User: My nanobody covers a mostly hydrophobic helix, and a neighbouring patch of strand and loop, on a single-stranded DNA endonuclease from Alphaproteobacteria.

Target: MILLPPSLRALLLINGAAETETDYVPVVKFFNPLGAGRWLVTEMDKDGDTLFGLADLGEPELGSFSLAEIEAVRLPLGLTIERDLHFATGFPLSVWAETARHTGSIAAAETLLKVIARRDGGGS

Starting nanobody: QLQLVESGGGLVQAGGSLRLSCTASGSIDNAGWFRQGPGKEREFVAVINWSGTITYYVDSVKGRFTISRDNAKNTLYLQMNSLKSEDTAVYYCAATSPTTPRFAYWGKGTRVTVSS

Computed backbone of the complex, before any changes:
């Protein structure tokens, strides 16, 4: 699995180069398939490695983290950190960060925000 | 549905130039060019933000290719100079929209062949 395909990388680079601070919607989610570890990413620095977003390795925290370090993770059974192919959201990073702080994790935040999105989008 | 249509592909000798165009049926936000060479995966070529103030290029085309846009015409351009045989590919235009912040909209592609 390519963790960060070219189209997503290009969007992260554009966001990271913007001169004005913007509360971006997360572009990509990475996750540990065997445990803790979730990353929501909005920006990439021009160095092509430093990402910015919300990381949850046991406690959700906004900040910078390395793409190369995430790519280097090796898990049992030859598993690695994965990109969530089904991840889509309309909520900006600030809403994710606040929700994750209140619920205690990105995983719990995702569950809650999906429920909210269904009600706000008119439900089905 | 936002539609993207590329044009300007063709056969050109190494060292030559081509200009690709991509016309959108509506407003586009971030836009870019991607390409897929024979037997290769699709790769990033260039991207431009909506105002045209931020651009990025894959290293292999820096200094030779220039991405630009004309928002009044909903049109994206790729000026390709000093073409090399390794630039041979199908070139795809891609875009985001204000309501869809991912490259979810893709053209069908235009073929560029660079002969030695």
């Amino acid at each position: 699995m390519i963790l960060l395909p070219p189209s997503l990388r290009a969007l992260l680079l554009i966001n990271g180069a913007a001169e004005t601070e913007t509360d971006y919607v997360p572009v990509v989610k990475f996750f540990n398939p065997l445990g803790a570890g979730r990353w929501l990413v909005t920006e990439m620095d021009k160095d092509g490695d430093t990402l910015f977003g919300l990381a949850d390795l046991g406690e959700p925290e906004l900040g910078s983290f390395s793409l190369a370090e995430i790519e280097a993770v090796r898990l049992p059974l030859g598993l690695t950190i994965e990109r969530d192919l089904h991840f889509a959201t309309g909520f900006p990073l600030s809403v994710w960060a606040e929700t994750a702080r209140h619920t205690g994790s990105i995983a719990a935040a995702e569950t809650l925000l999906k429920v909210i999105a269904r009600r706000d989008g008119g439900g089905s | 549905q936002l539609q993207l249509v590329e044009s300007g592909g063709g056969l050109v000798q190494a060292g030559g130039s081509l200009r690709l165009s991509c016309t959108a049926s509506g407003s586009i936000d971030n836009a870019g060019w991607f390409r897929q060479g024979p037997g290769k995966e699709r790769e990033f070529v260039a991207v431009i933000n909506w105002s045209g103030t931020i651009t990025y290029y894959v290293d292999s085309v820096k200094g030779r290719f220039t991405i630009s846009r004309d928002n009044a015409k909903n049109t994206l351009y790729l000026q390709m100079n000093s073409l090399k045989s390794e630039d041979t590919a199908v070139y795809y235009c891609a875009a985001t929209s204000p309501t869809t912040p991912r490259f979810a909209y893709w053209g069908k592609g235009t073929r560029v062949t660079v002969s030695s």

How do they meet?

Reply: The binder lies along target P6, S7, A10, L11, L13, I14 and A17, and reaches across to target V27 and F87. Numbering is sequential, not an antibody scheme. All structures and binding effects here are computed predictions, not experimental measurements.

User: Each round builds on the best design so far, the parent. What about T to N at position 100 with R to D at position 102?

Reply: Binder T100 has no steady contact, while R102 hydrogen-bonds to the backbone of target V27 and F87. Predicted binding is much weaker, and no reliable pose emerges. Aspartate cannot donate arginine's hydrogen bonds, which may matter, but neither substitution is tested alone.

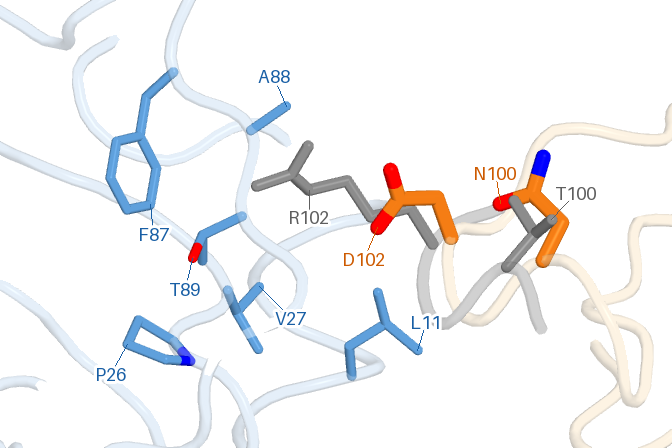
T to N at position 100 and R to D at position 102 near target V27 and F87, with old side chains gray, new ones orange and target residues blue. Only one of the repeated predictions is pictured each time, with dashes for its possible hydrogen bonds; some don't hold up in repeat predictions, and the text doesn't count them.

User: And S to T at position 97?

Reply: Binder S97 makes no lasting target contact. Predicted binding is stronger, so this becomes the parent. Threonine makes none either, but binder P101 gains target V27, while binder V47 and Y56 lose target A10 and A17, respectively. The branched side chain may reshape its loop.

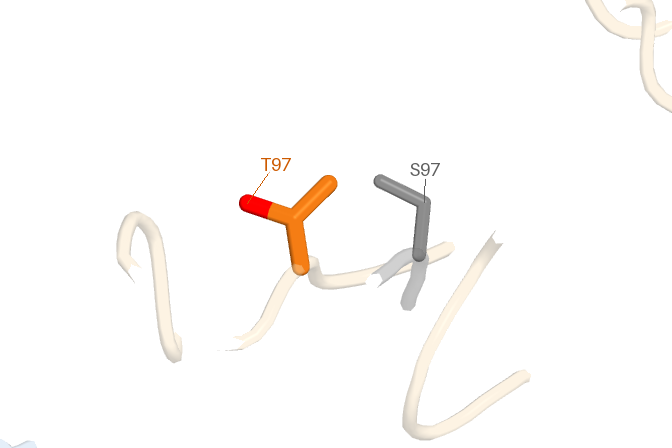
S to T at position 97, with no target residue close enough to draw.

User: What does Y to F at position 56 do?

Reply: Binder Y56 rests against target L13 and I14. Removing its hydroxyl weakens predicted binding. Phenylalanine keeps both contacts and adds target A17, and binder V47 regains target A10, but binder P101 loses target V27. The hydroxyl may help set how the binder sits.

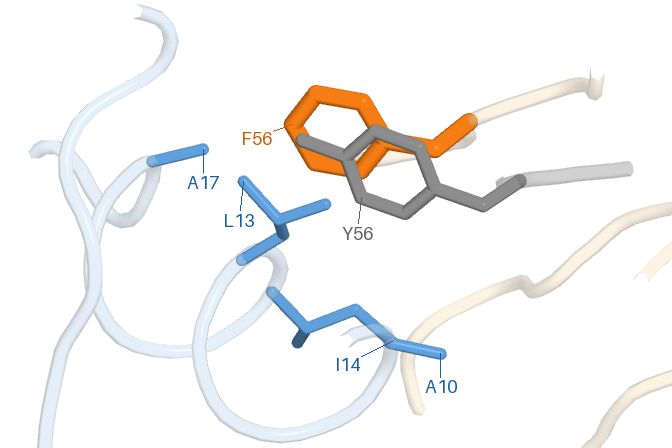
Y to F at position 56, beside target L13, I14 and A17.

User: How about N to W at position 30?

Reply: Binder N30 sits against target L11 and I14. With tryptophan, predicted binding is far weaker. The binder cannot be placed with confidence, perhaps because the large ring has no room against the helix.

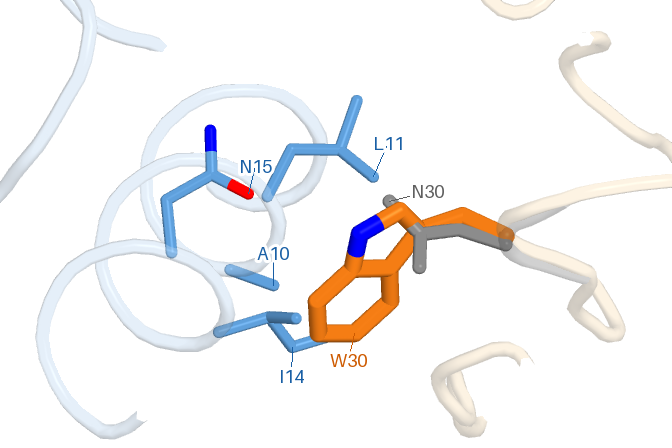
N to W at position 30, laid onto the parent's pose near target L11 and I14.

User: And I to T at position 28?

Reply: Binder I28 has no stable contact with the target. This round strengthens predicted binding and is carried forward. Threonine also stays off the target, so the contacts do not explain the gain.

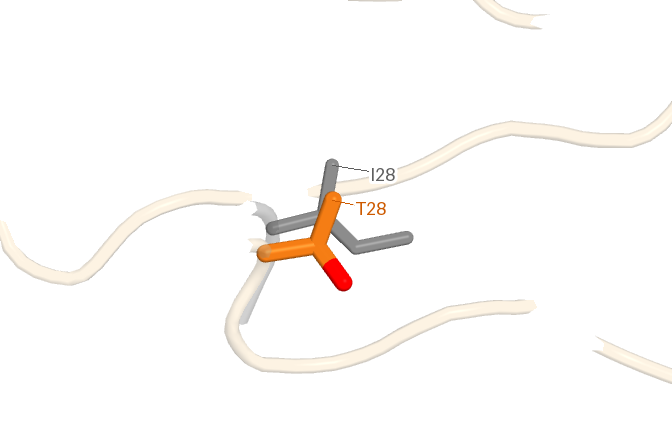
I to T at position 28, with no target residue within drawing range.

User: What about S to A at position 51 with T to S at position 55?

Reply: Neither binder residue touches the target steadily. Predicted binding is stronger, and both substitutions join the parent. No new contact accounts for this, and neither can be credited separately.

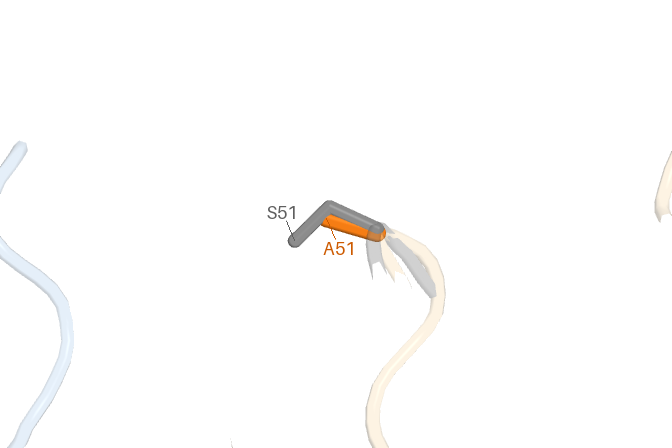
S to A at position 51, with no target residue near enough to show.

User: What happens with T to N at position 96?

Reply: Binder T96 leans on target L11. Predicted binding becomes much weaker. Asparagine only grazes that leucine, while binder R102 trades target A88 for L8 and a backbone hydrogen bond to V27. Threonine's compact, methyl-bearing shape probably suits the leucine better than a polar amide.

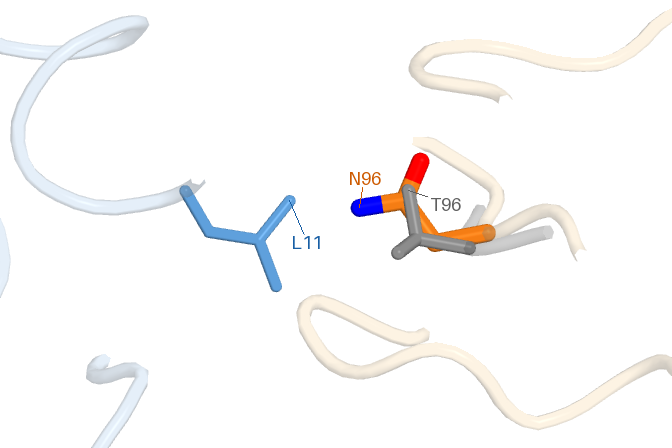
T to N at position 96, beside target L11.

User: And N to I at position 49 with Y to I at position 56?

Reply: Binder N49 touches target I14, and binder Y56 touches target L13 and I14. The pair gives far weaker predicted binding. The isoleucines keep those contacts, and I56 adds target A17, but the pose shifts: binder N30 leaves target L11, and binder F44 leaves target P6 and S7. The shift may cost more than the new contacts repay, though the two substitutions cannot be separated.

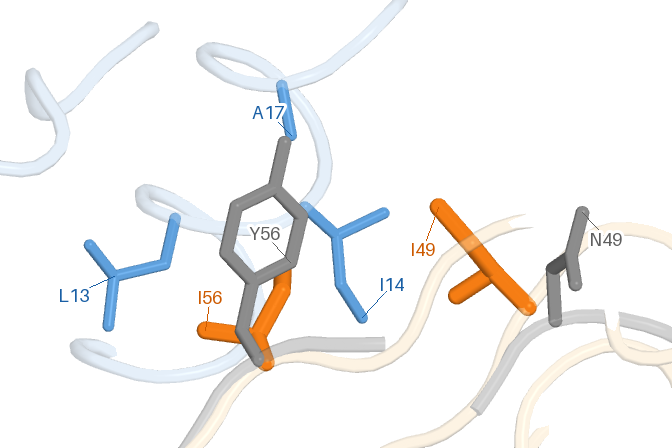
N to I at position 49 and Y to I at position 56 near target L13, I14 and A17, with the old binder laid onto the new pose.

User: How does T to L at position 96 fare?

Reply: The parent's T96 contacts target L11. Predicted binding is weaker with leucine. That contact survives, but binder P101 loses target V27 and binder R102 loses target A88, suggesting that the extra bulk displaces the loop.

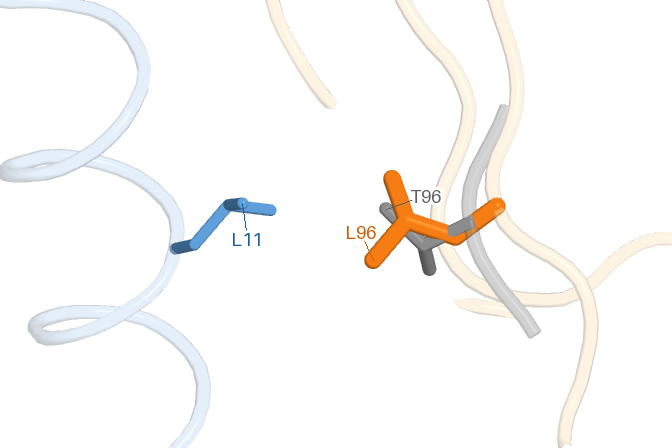
T to L at position 96, next to target L11.

User: What about R to T at position 102?

Reply: In this parent, R102 lies against target A88. Predicted binding is about the same, so the parent stays. Threonine touches target L8 and V27 instead, possibly an even trade.

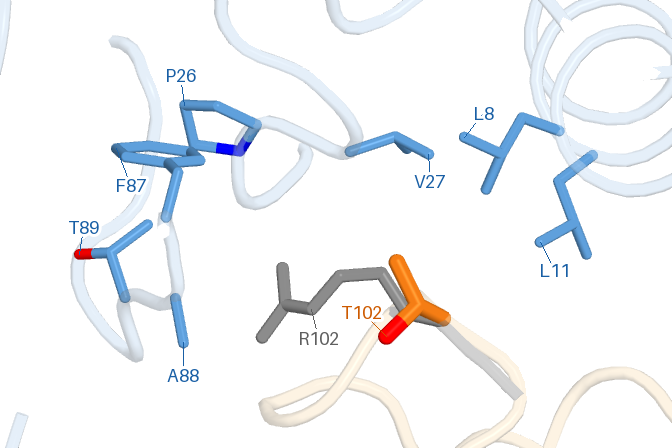
R to T at position 102, among target L8, V27, F87 and A88.

User: And T to I at position 99?

Reply: Binder T99 only brushes target V25, T89 and G90. Predicted binding hardly changes, and the substitution is not kept. Isoleucine brushes the same residues, probably too lightly for its hydrophobicity to count.

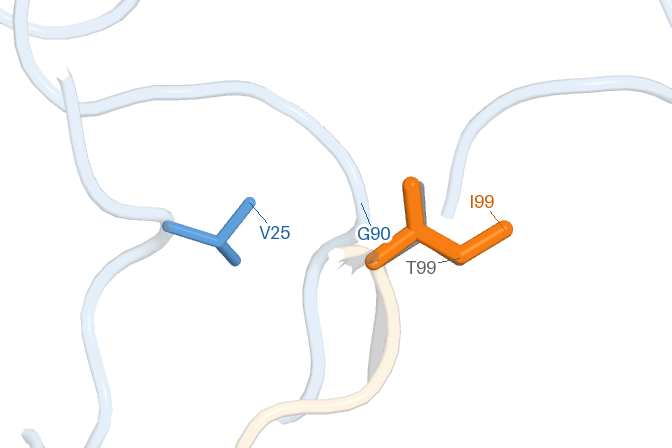
T to I at position 99, near target V25 and G90.

User: What of Y to W at position 56 with P to S at position 98?

Reply: Binder Y56 covers target L13 and I14, while binder P98 skims target V25. Much weaker predicted binding results. Tryptophan keeps tyrosine's contacts, but serine has no steady one. Binder F44 loses target P6, and binder R102 exchanges target A88 for a backbone hydrogen bond to F87. A bulkier ring, a looser loop or both could be responsible.

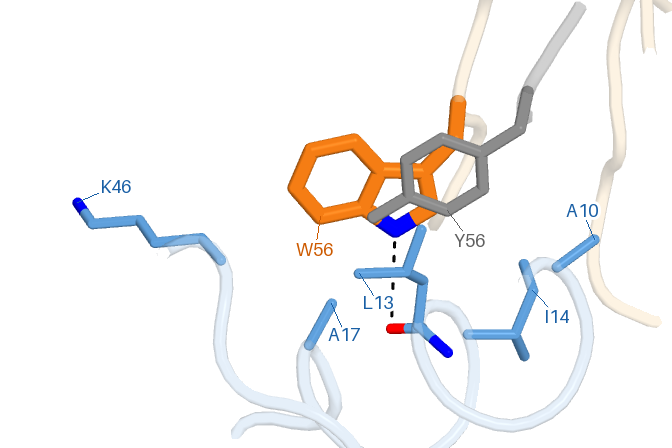
Y to W at position 56, near target L13, I14 and A17.

User: And T to Q at position 100?

Reply: Binder T100 holds no steady contact. Predicted binding is essentially unchanged, and the parent stands. Glutamine holds none either, and binder R102 moves from target A88 to L8, V27 and the F87 backbone, apparently without net benefit.

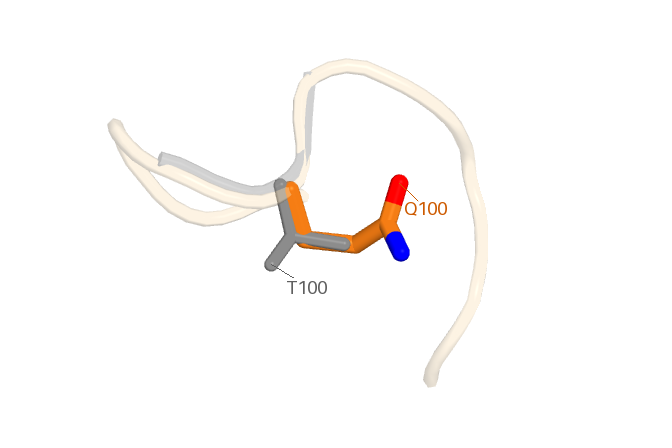
T to Q at position 100, with no target residue close enough to appear.

User: How about Y to L at position 56?

Reply: The parent's tyrosine meets target L13 and I14. Leucine makes predicted binding far weaker. It reaches both residues, but binder F44 loses target S7 and binder R102 loses target A88. A branched chain may support the pose less well than a flat ring.

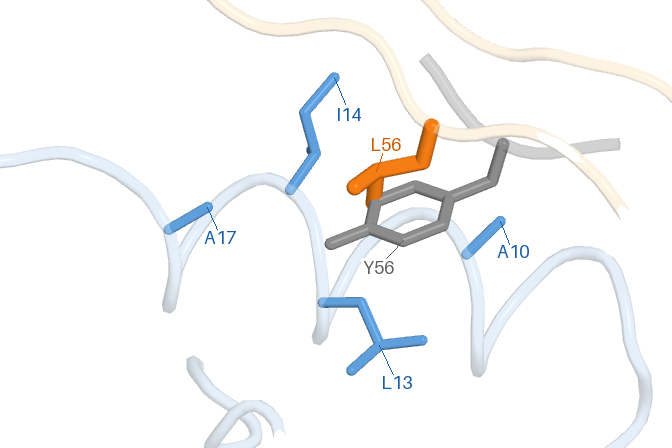
Y to L at position 56, alongside target L13 and I14.

User: What about Y to M at position 56 with R to L at position 102?

Reply: Binder Y56 sits on target L13 and I14, and binder R102 on target A88. Together the substitutions greatly weaken predicted binding. Methionine touches target L13, A17 and K46. Leucine takes up target L11, which binder N30 and T96 both lose. This rearrangement may be the cost, with each substitution's share unknown.

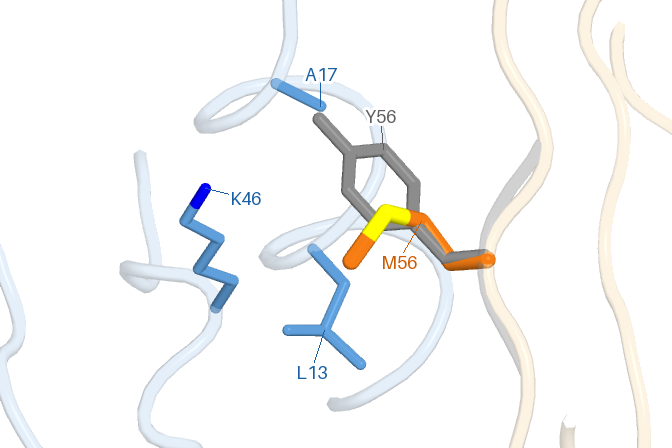
Y to M at position 56 near target L13, A17 and K46, with the old binder laid onto the new pose.

User: And F to Y at position 103?

Reply: Binder F103 presses against target S7 and L11. Predicted binding holds roughly level, so phenylalanine stays. Tyrosine keeps both contacts and hydrogen-bonds to the S7 backbone, while binder Y56 gains target A10. The bond may only repay the cost of taking the hydroxyl out of water.

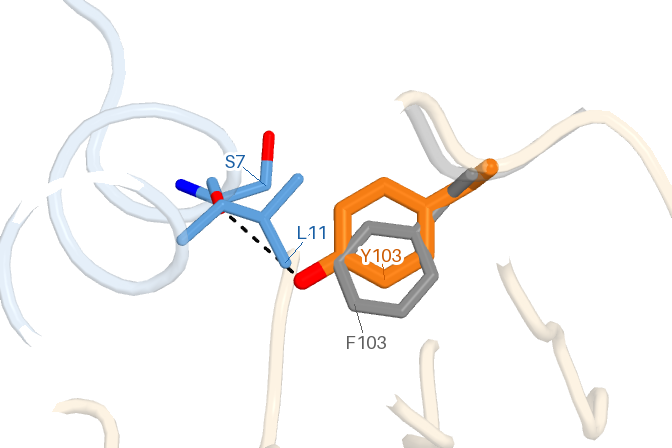
F to Y at position 103, beside target S7 and L11.

User: What does I to F at position 54 do?

Reply: Binder I54 contacts target I14 and A17. Predicted binding comes out weaker. Phenylalanine adds target L13, but binder Y56 gives up target I14 for A10, so the new ring may crowd the tyrosine.

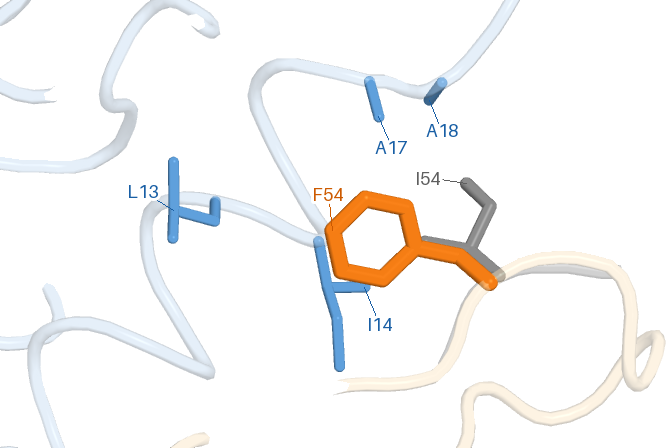
I to F at position 54, near target L13, I14 and A17.

User: Which design is best overall?

Reply: It carries I to T at position 28, S to A at position 51, T to S at position 55 and S to T at position 97. Its predicted binding is much stronger than the start's, with a confidently modelled interface.

Final nanobody: QLQLVESGGGLVQAGGSLRLSCTASGSTDNAGWFRQGPGKEREFVAVINWAGTISYYVDSVKGRFTISRDNAKNTLYLQMNSLKSEDTAVYYCAATTPTTPRFAYWGKGTRVTVSS

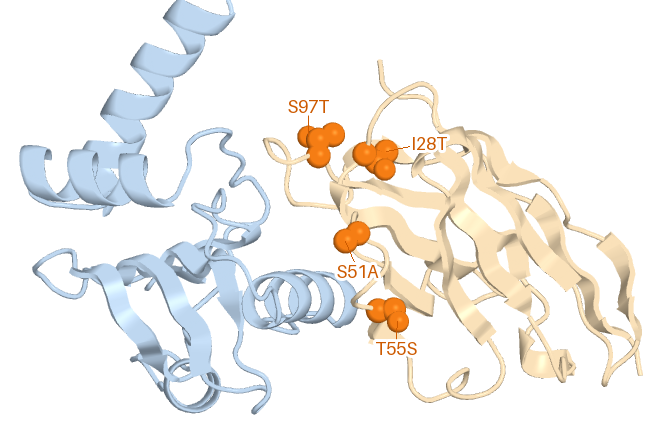
The final complex, with the target pale blue, the binder pale orange and side chains that differ from the start as orange spheres.

User: So what does this target want from a binder?

Reply: The predictions favor a close fit along the helix. Binder aromatics F34, F44 and F103 cover target P6, S7, A10 and L11, while binder N30, V47, N49, I54 and Y56 surround target I14. Tyrosine is preferred at binder position 56, and compact side chains at 30, 54 and 96, with threonine best at 96. Beside the helix, binder P101 meets target V25 and V27, and binder R102 meets target A88. Binder position 102 tolerates threonine, and 103 tolerates tyrosine.

The predictions argue against replacing binder Y56, enlarging positions 30, 54 or 96, or assuming that an added contact helps. Every predicted gain comes from modest substitutions at positions with no steady target contact, leaving the residues that grip the helix unchanged.